Tuning a minibinder against a cyclic nucleotide-binding domain

The target is a cyclic nucleotide-binding domain-containing protein from Anaerolineae, and the sequence used here may be a single domain of it. The site is a mostly helical surface, with a hydrophobic middle and charged residues around the rim.

Target sequence: MAEIKDFLRQVEMFIGLSEAMLDEVAHLCQAVDYEADRIIVERNSPPAQLYLVQEGTVEIMTSSPGESSEVEPVVVTLGKGQSFGEMGLVDNGLRSATVKAITPTRLMAIDCARLRSLCETNTDLGYQVMRNIAADLSFKLRNRNLI

The starting binder, 81 residues long: GPIEEFKRFYKRLRELEKEKSKDKKHKKKVKFALAFELVKFKKFQIRIVEKKNSSGGGFSDPVIETFIEIALAVIEALINN

Predicted structure:
């Protein structure tokens, strides 16, 4: 538990959470390992879990429907302390991207439904988590060179 | 389509604005609800941008873009008050 909390302090999605809040999140974490080149999340699959990168590197590949004959999709890499799959906290839509391990990768998996429930019952925690996610989305928006 | 999604979002915003004004002692709960909606709205905004960029048909509706900017400003104002 203390080792999980030490990692959680480094997670971007949980910046600003108190020690008590990190304790609550730590109880939701499950370690999972992937070999290099394994698919972790498939585009168009239903969301169940979000993931925190504890070790290794993953690649997020976004392809729009109807782009099958076009150049490579947008690719983003994530490393330690970064998260993916968190949109399952706010909507029930299908996954918008495929996520693949580039290296041997250790993740902390969190059930989206359980974290959403925690956010709703501890609204100070929920507020901070949502602000952190919104900030990340704002960063992604700027990096897509919006016109 | 995008206009219908914007209308549903705007309606939700107005509901939260009324709730905040009505009961100040629930301010934390409403503040969380607004942050939740902000995330959903930014996801919607990203989808609009991605559709515009991905098909080569680079059409943008300046009315929708303007309303998006106004909605973001209203959300942030409600959160910070």
């Amino acid at each position: 538990m203390a080792e999980i909390k030490d990692f959680l302090r480094q997670v971007e999605m949980f910046i600003g959470l108190s020690e008590a809040m990190l304790d609550e999140v730590a109880h939701l974490c499950q370690a999972v390992d992937y070999e290099a080149d394994r698919i972790i999340v498939e585009r168009n699959s239903p969301p169940a879990q979000l993931y925190l990168v504890q070790e290794g590197t993953v690649e997020i590949m976004t392809s729009s429907p109807g782009e099958s004959s076009e150049v490579e999709p947008v690719v983003v890499t994530l490393g330690k302390g970064q998260s993916f799959g968190e949109m399952g906290l706010v909507d029930n839509g299908l996954r918008s991207a495929t996520v693949k391990a580039i290296t041997p990768t250790r993740l902390m998996a969190i059930d989206c439904a359980r974290l959403r429930s925690l956010c709703e019952t501890n609204t100070d925690l929920g507020y901070q988590v949502m602000r952190n996610i919104a900030a990340d989305l704002s960063f992604k928006l700027r990096n897509r060179n919006l016109i | 389509g995008p206009i219908e999604e914007f209308k549903r979002f705007y309606k939700r915003l107005r509901e939260l604005e009324k709730e905040k004004s009505k009961d100040k002692k629930h301010k934390k709960k409403v503040k969380f609800a607004l942050a939740f909606e902000l995330v959903k709205f930014k996801k919607f905004q990203i989808r609009i941008v991605e559709k515009k960029n991905s098909s080569g048909g680079g059409f943008s509706d300046p009315v929708i873009e303007t309303f998006i900017e106004i909605a973001l400003a209203v959300i942030e104002a409600l959160i910070n008050n």

The binder lays its second helix along the site, setting F32, A35, F36 and V39 against the patch around target M130, and I46 against target L137 and L141. Binder K28, K43 and E50 form salt bridges with target D124, D91 and R144, respectively. From the binder's third helix, E76 pairs with target R131 and I79 rests on target Y127.

All structures and outcomes here are computed predictions, not measurements, and real binding may differ. Each trial makes one or more replacements in the incumbent, the best binder so far.

Trial 1. K52L lowers predicted affinity. This position in the second helix has no lasting contact with the target as either lysine or leucine, so the contacts do not explain the loss. The starting design remains the incumbent.

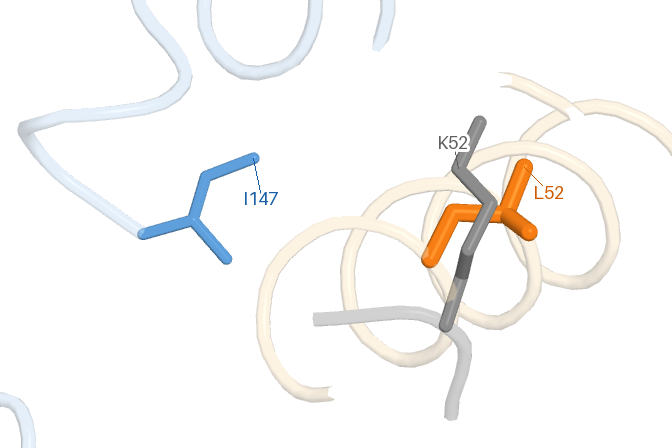
Binder K52L near target I147, with the old side chain in gray, the new one in orange and the target in blue. In every panel, a dashed line is a polar contact in that particular model; the discussion ignores those that don't recur across predictions.

Trial 2. With F32W and I46D together, the design is far less likely to bind, by the model. Binder F32 had nestled among target C119, E120, T123, G126 and M130, and I46 had covered target L137 and L141; the variant cannot be placed reliably. The larger ring may not fit, or the aspartate may be costly beside leucines, but the two effects cannot be separated. Neither replacement is kept.

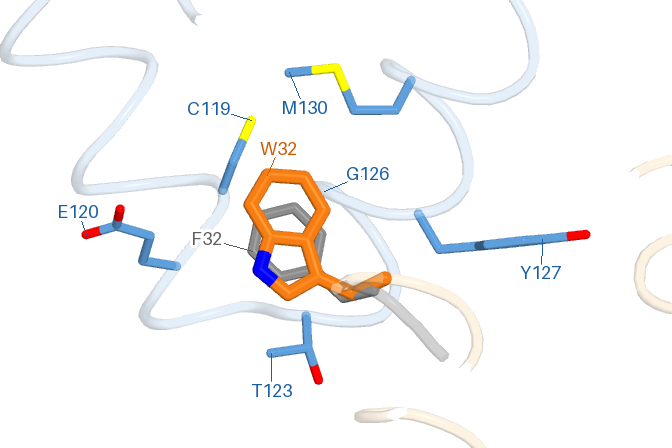
Binder F32W with target C119, E120, T123, G126, Y127 and M130.

Trial 3. S54L and E76Q leave predicted affinity about where it was. In the second helix, S54 only grazed target E70, whereas the leucine leans on target S64. In the third, glutamine reduces the salt bridge with target R131 to a faint touch. A gain and a loss may be cancelling, and the incumbent stays.

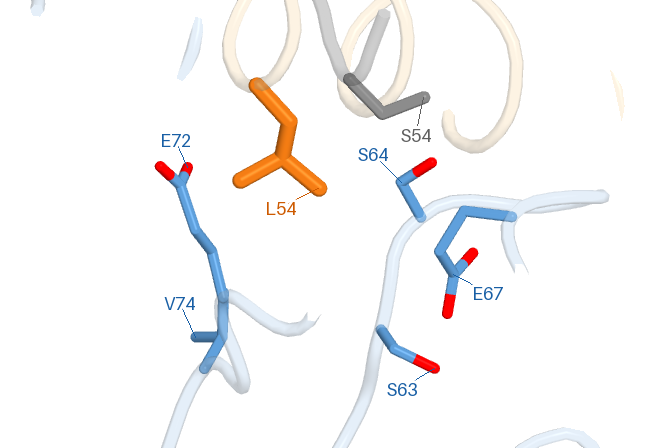
Binder S54L with target S63, S64, E67, E72 and V74.

Trial 4. K28R makes little difference by the score. The lysine formed a salt bridge with target D124, while the arginine only brushes target T123 and D124. This suggests that a close ion pair is not essential on this part of the rim, at least while a positive charge remains. K28 is retained.

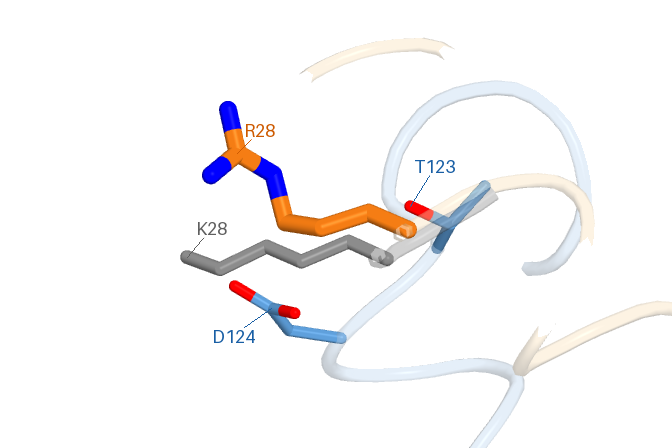
Binder K28R beside target T123 and D124.

Trial 5. F36I is combined with I79V, and the modelled interface deteriorates. Isoleucine at binder position 36 still meets target M130 but no longer reaches target V90. Valine at 79 stays against target Y127, adding a backbone hydrogen bond to it and a contact with target R131. That arginine gains a hydrogen bond to binder N80 and loses its salt bridge to binder E76. Either replacement could be responsible, and both are dropped.

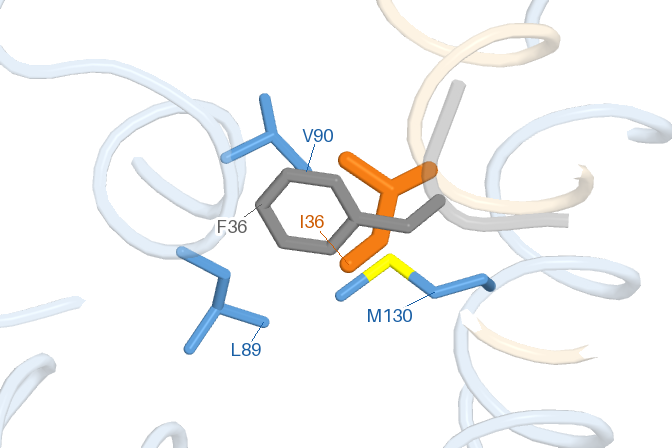
Binder F36I with target L89, V90 and M130.

Trial 6. L38W is predicted to destabilize the complex greatly. Tryptophan sits on target A134 just as leucine did, but the salt bridge between binder E76 and target R131 disappears. The bulky ring finds no new partner and may disturb the nearby arginine. The incumbent keeps its leucine.

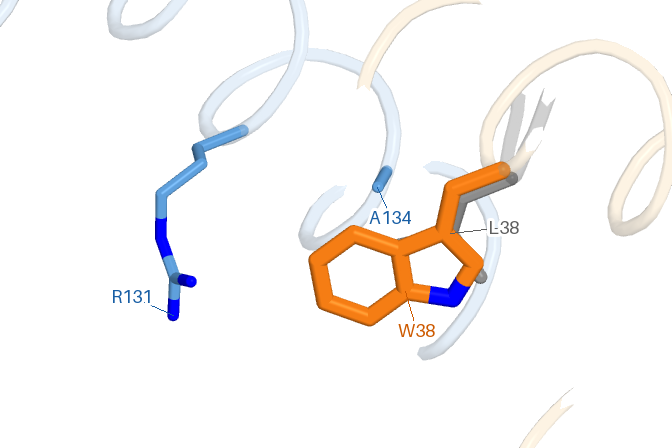
Binder L38W beside target R131 and A134.

Trial 7. E76Q on its own is inferior by the score. Glutamine is close to glutamate in size but has no charge, and the salt bridge with target R131 dwindles to a marginal contact. The charge therefore appears to matter, and S54L probably offset its loss in trial 3. E76 stays.

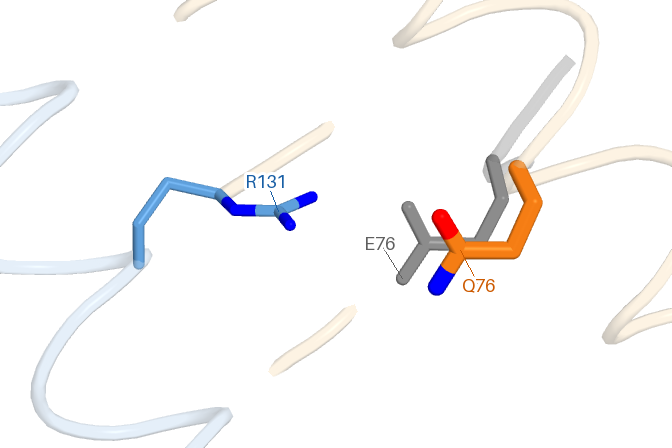
Binder E76Q with target R131.

Trial 8. With I79F, predicted affinity falls sharply. The phenylalanine keeps the isoleucine's contact with target Y127 and extends to target R131, which now also touches binder A35 and loses its salt bridge to binder E76. As in trial 5, extra packing around this arginine seems a poor exchange for the ion pair. The loss exceeds that of E76Q, so the ring's bulk may carry its own cost. It is not kept.

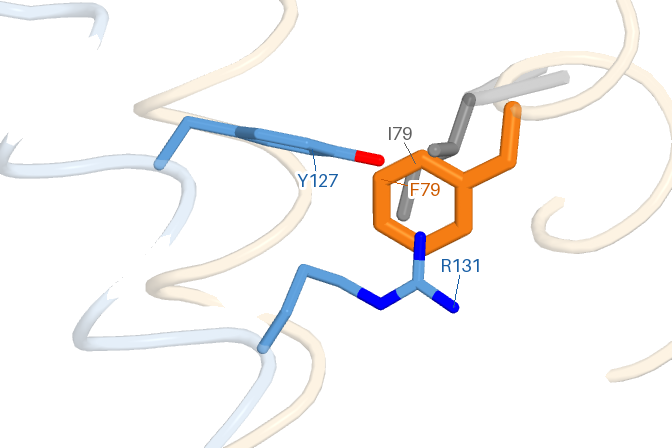
Binder I79F beside target Y127 and R131.

Trial 9. F36L is combined with E50K, and the modelled interface improves. Leucine holds the same contacts as phenylalanine, target V90 and M130, with less bulk. Farther along the helix, lysine gives up the glutamate's salt bridge to target R144 and lies against target I147, while binder V39 loses touch with target M87. A better fit at 36 could explain the gain, as could the lysine's long aliphatic stem meeting an isoleucine, but neither is tested alone. Both replacements enter the new incumbent.

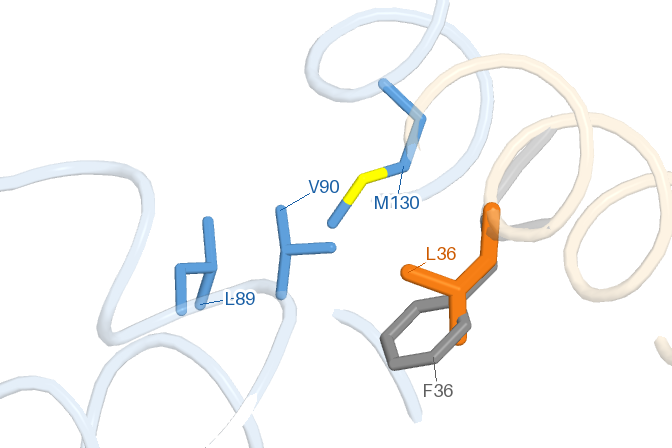
Binder F36L with target L89, V90 and M130.

Trial 10. K31Y makes the design much less likely to bind, by the model. The lysine lay against target Y127, and with tyrosine there the model finds no dependable arrangement of the complex. A flexible chain can plausibly mould itself to the target's ring where a second rigid ring cannot. K31 is retained.

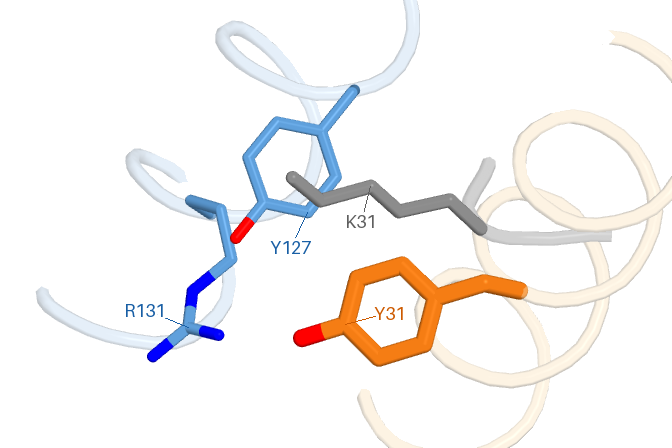
Binder K31Y, overlaid on the incumbent's pose, with target Y127 and R131.

Trial 11. A35L is far inferior by the score. The alanine's methyl group sat against target Y127, and the leucine variant has no well-defined position on the target. An alanine inside a helical interface often marks a point of close approach, so there is probably no room for a longer side chain. The incumbent is unchanged.

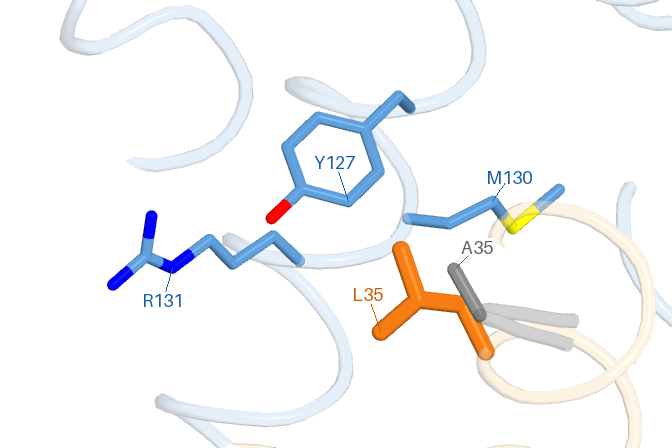
Binder A35L with target Y127, M130 and R131.

Trial 12. V39W sends predicted affinity steeply down. The valine fitted among target V90, M130, I133 and A134, in the hydrophobic middle of the site, and with tryptophan the binder's placement becomes uncertain. The likely reason is that the indole overfills a hollow suited to a compact side chain. V39 stays.

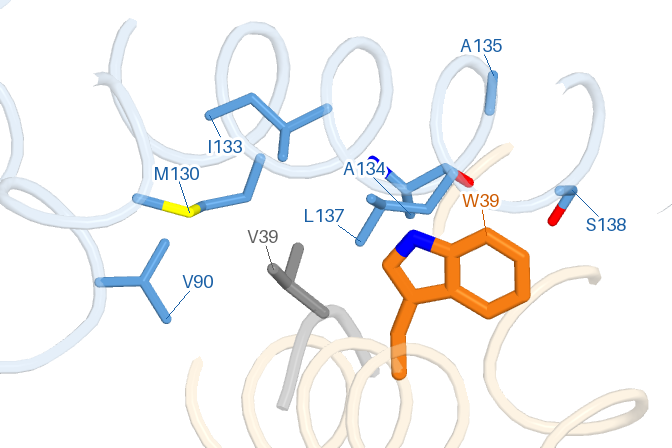
Binder V39W, overlaid on the incumbent's pose, with target residues including V90, M130, I133 and A134.

Trial 13. L36V leaves the modelled interface about as good as before. Valine reaches target V90 and M130 as leucine does, and binder V39 regains its contact with target M87. Position 36 seems to accept a smaller aliphatic residue that still spans both partners. With no clear gain, leucine is carried forward.

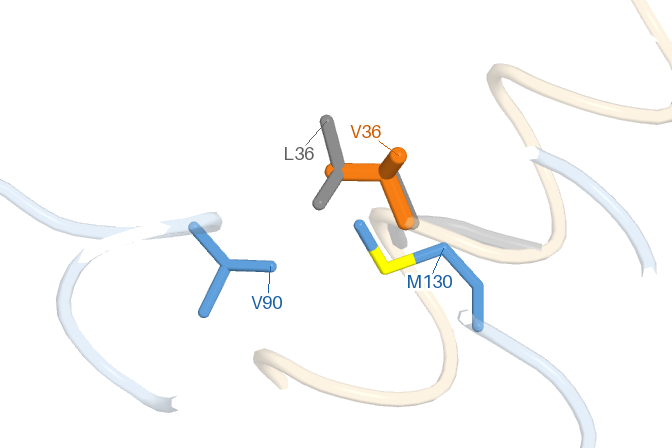
Binder L36V beside target V90 and M130.

Trial 14. K31Y and K42Y together are predicted to destabilize the complex severely. Binder K31 had rested on target Y127, while K42 lay along target L137 and hydrogen-bonded to target S138; no trustworthy binding geometry emerges for the variant. Because K31Y alone has this effect in trial 10, little can be learned about tyrosine at 42. Both lysines remain.

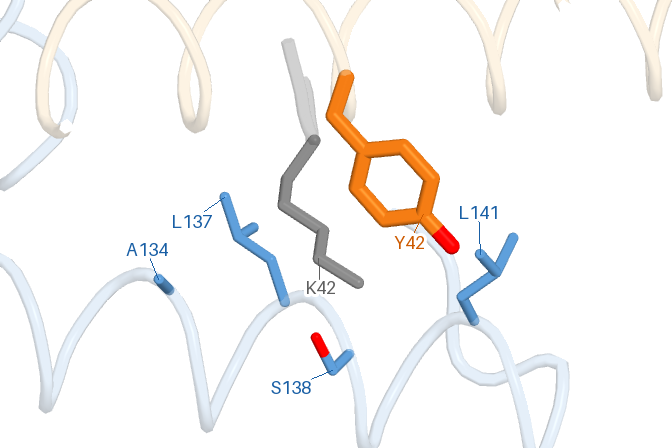
Binder K42Y, overlaid on the incumbent's pose, with target A134, L137, S138 and L141.

Trial 15. After K50R, predicted affinity is essentially unchanged. Arginine keeps the positive charge but only skims target I147, where lysine made a firmer contact. Close packing on that isoleucine therefore seems to matter little at this position. The incumbent keeps K50.

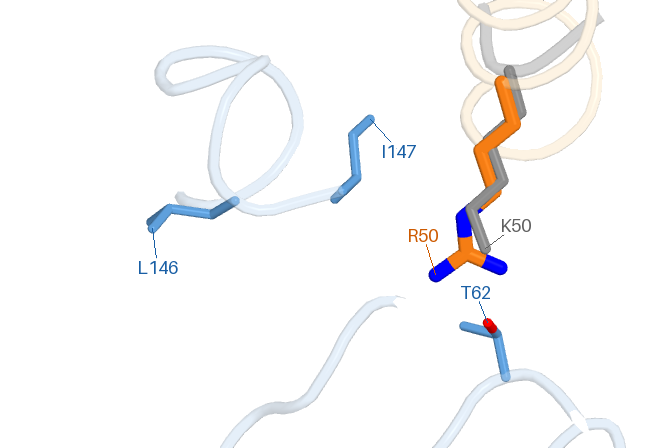
Binder K50R with target T62, L146 and I147.

Trial 16. With L36W, the modelled interface deteriorates. Tryptophan keeps the contacts with target V90 and M130 and spreads onto target L89 and R116, and binder V39 again meets target M87. The wider footprint does not explain the loss, though fitting so large a ring may introduce strain. Touching more of the target need not help, and L36 stays.

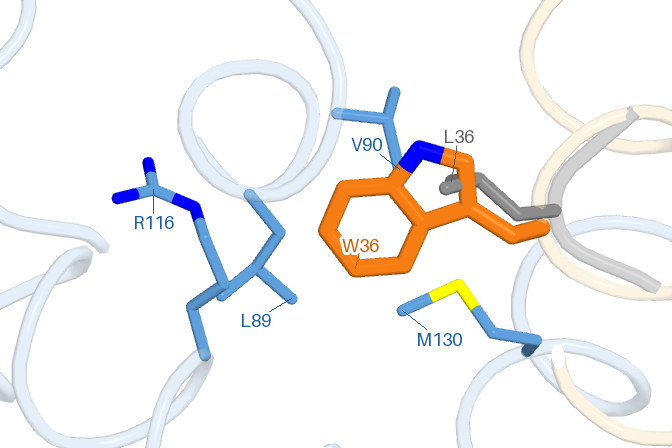
Binder L36W with target L89, V90, R116 and M130.

Trial 17. F32Y with K50R is level with the incumbent by the score. Tyrosine occupies the phenylalanine's place among target C119, E120, T123, G126 and M130, and arginine lies on target I147 as lysine did. Elsewhere, binder K28 settles against target D124, binder K43 leaves target M87, and binder K52 comes near the like charge of target R144. Since K50R alone is neutral, the added hydroxyl appears tolerated without being useful. Neither replacement is adopted.

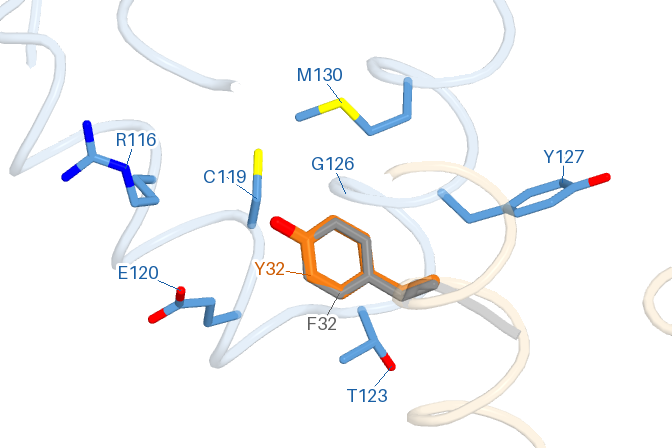
Binder F32Y with target residues including C119, E120, T123, G126 and M130.

Trial 18. A71I raises predicted affinity. Neither alanine nor isoleucine at this position in the third helix makes a lasting contact with the target, so the contacts offer no explanation. The larger hydrophobic side chain might steady the binder's own fold, though that is conjecture. This variant becomes the incumbent.

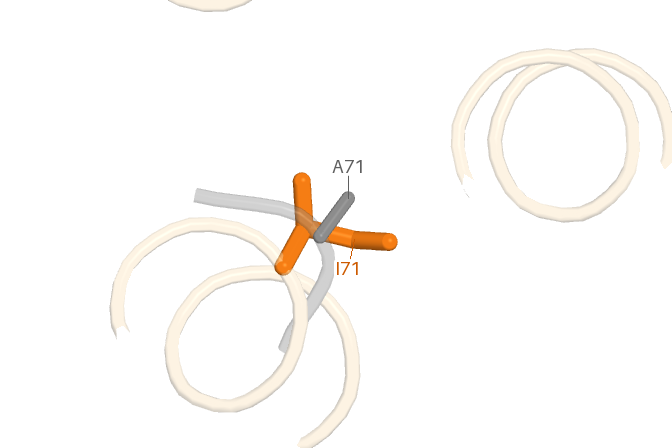
Binder A71I, with no target residue near enough to be drawn.

Trial 19. L38A leaves the design far less likely to bind, by the model. Leucine reached target A134, whereas alanine makes no consistent contact with the target. Taken with L38W in trial 6, this suggests a narrow size requirement: long enough to cover the target's small alanine, yet not so bulky as to disturb its neighbours. L38 is retained.

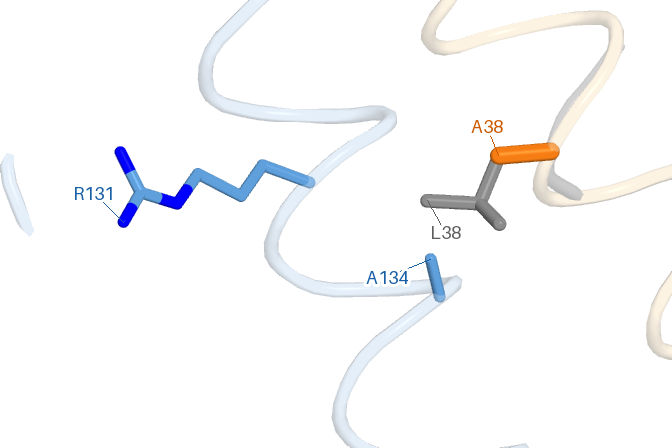
Binder L38A beside target R131 and A134.

The best design overall carries F36L, E50K and A71I. It is far superior to the starting design by the score, and its interface is predicted with confidence.

Final sequence: GPIEEFKRFYKRLRELEKEKSKDKKHKKKVKFALALELVKFKKFQIRIVKKKNSSGGGFSDPVIETFIEIILAVIEALINN

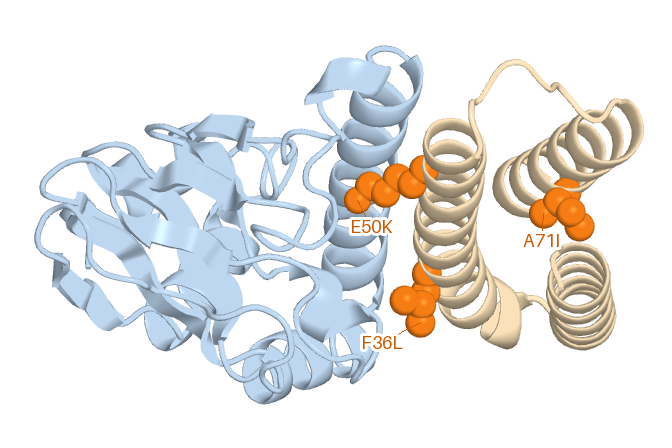
The final complex, with the target in pale blue, the binder in pale orange and the side chains from F36L, E50K and A71I as orange spheres.

Against this target, the predictions favor a helix whose hydrophobic side chains are closely sized to the surface around target V90, Y127, M130 and A134. On the binder, that means phenylalanine or tyrosine at 32, alanine at 35, leucine or valine at 36, leucine at 38 and a compact valine at 39. Binder K31 and I79 both rest on target Y127, and binder I46 continues the hydrophobic strip over target L137, L141 and I147, although its contribution is never isolated.

Around the rim, the predictions favor a negative charge at binder position 76, with room to pair with target R131. Lysine and arginine serve about equally at binder position 50. The best design also keeps the polar links from binder K28, K42 and K43 to target D124, S138 and D91, respectively. Isoleucine at binder position 71 and lysine at 52 are preferred for reasons the contacts do not reveal.

The changes to avoid in the binder, by the model, are aromatic rings at 31 and 79, added bulk at 35, tryptophan at 36, 38 or 39, trimming 38 to alanine, and removing the charge at 76.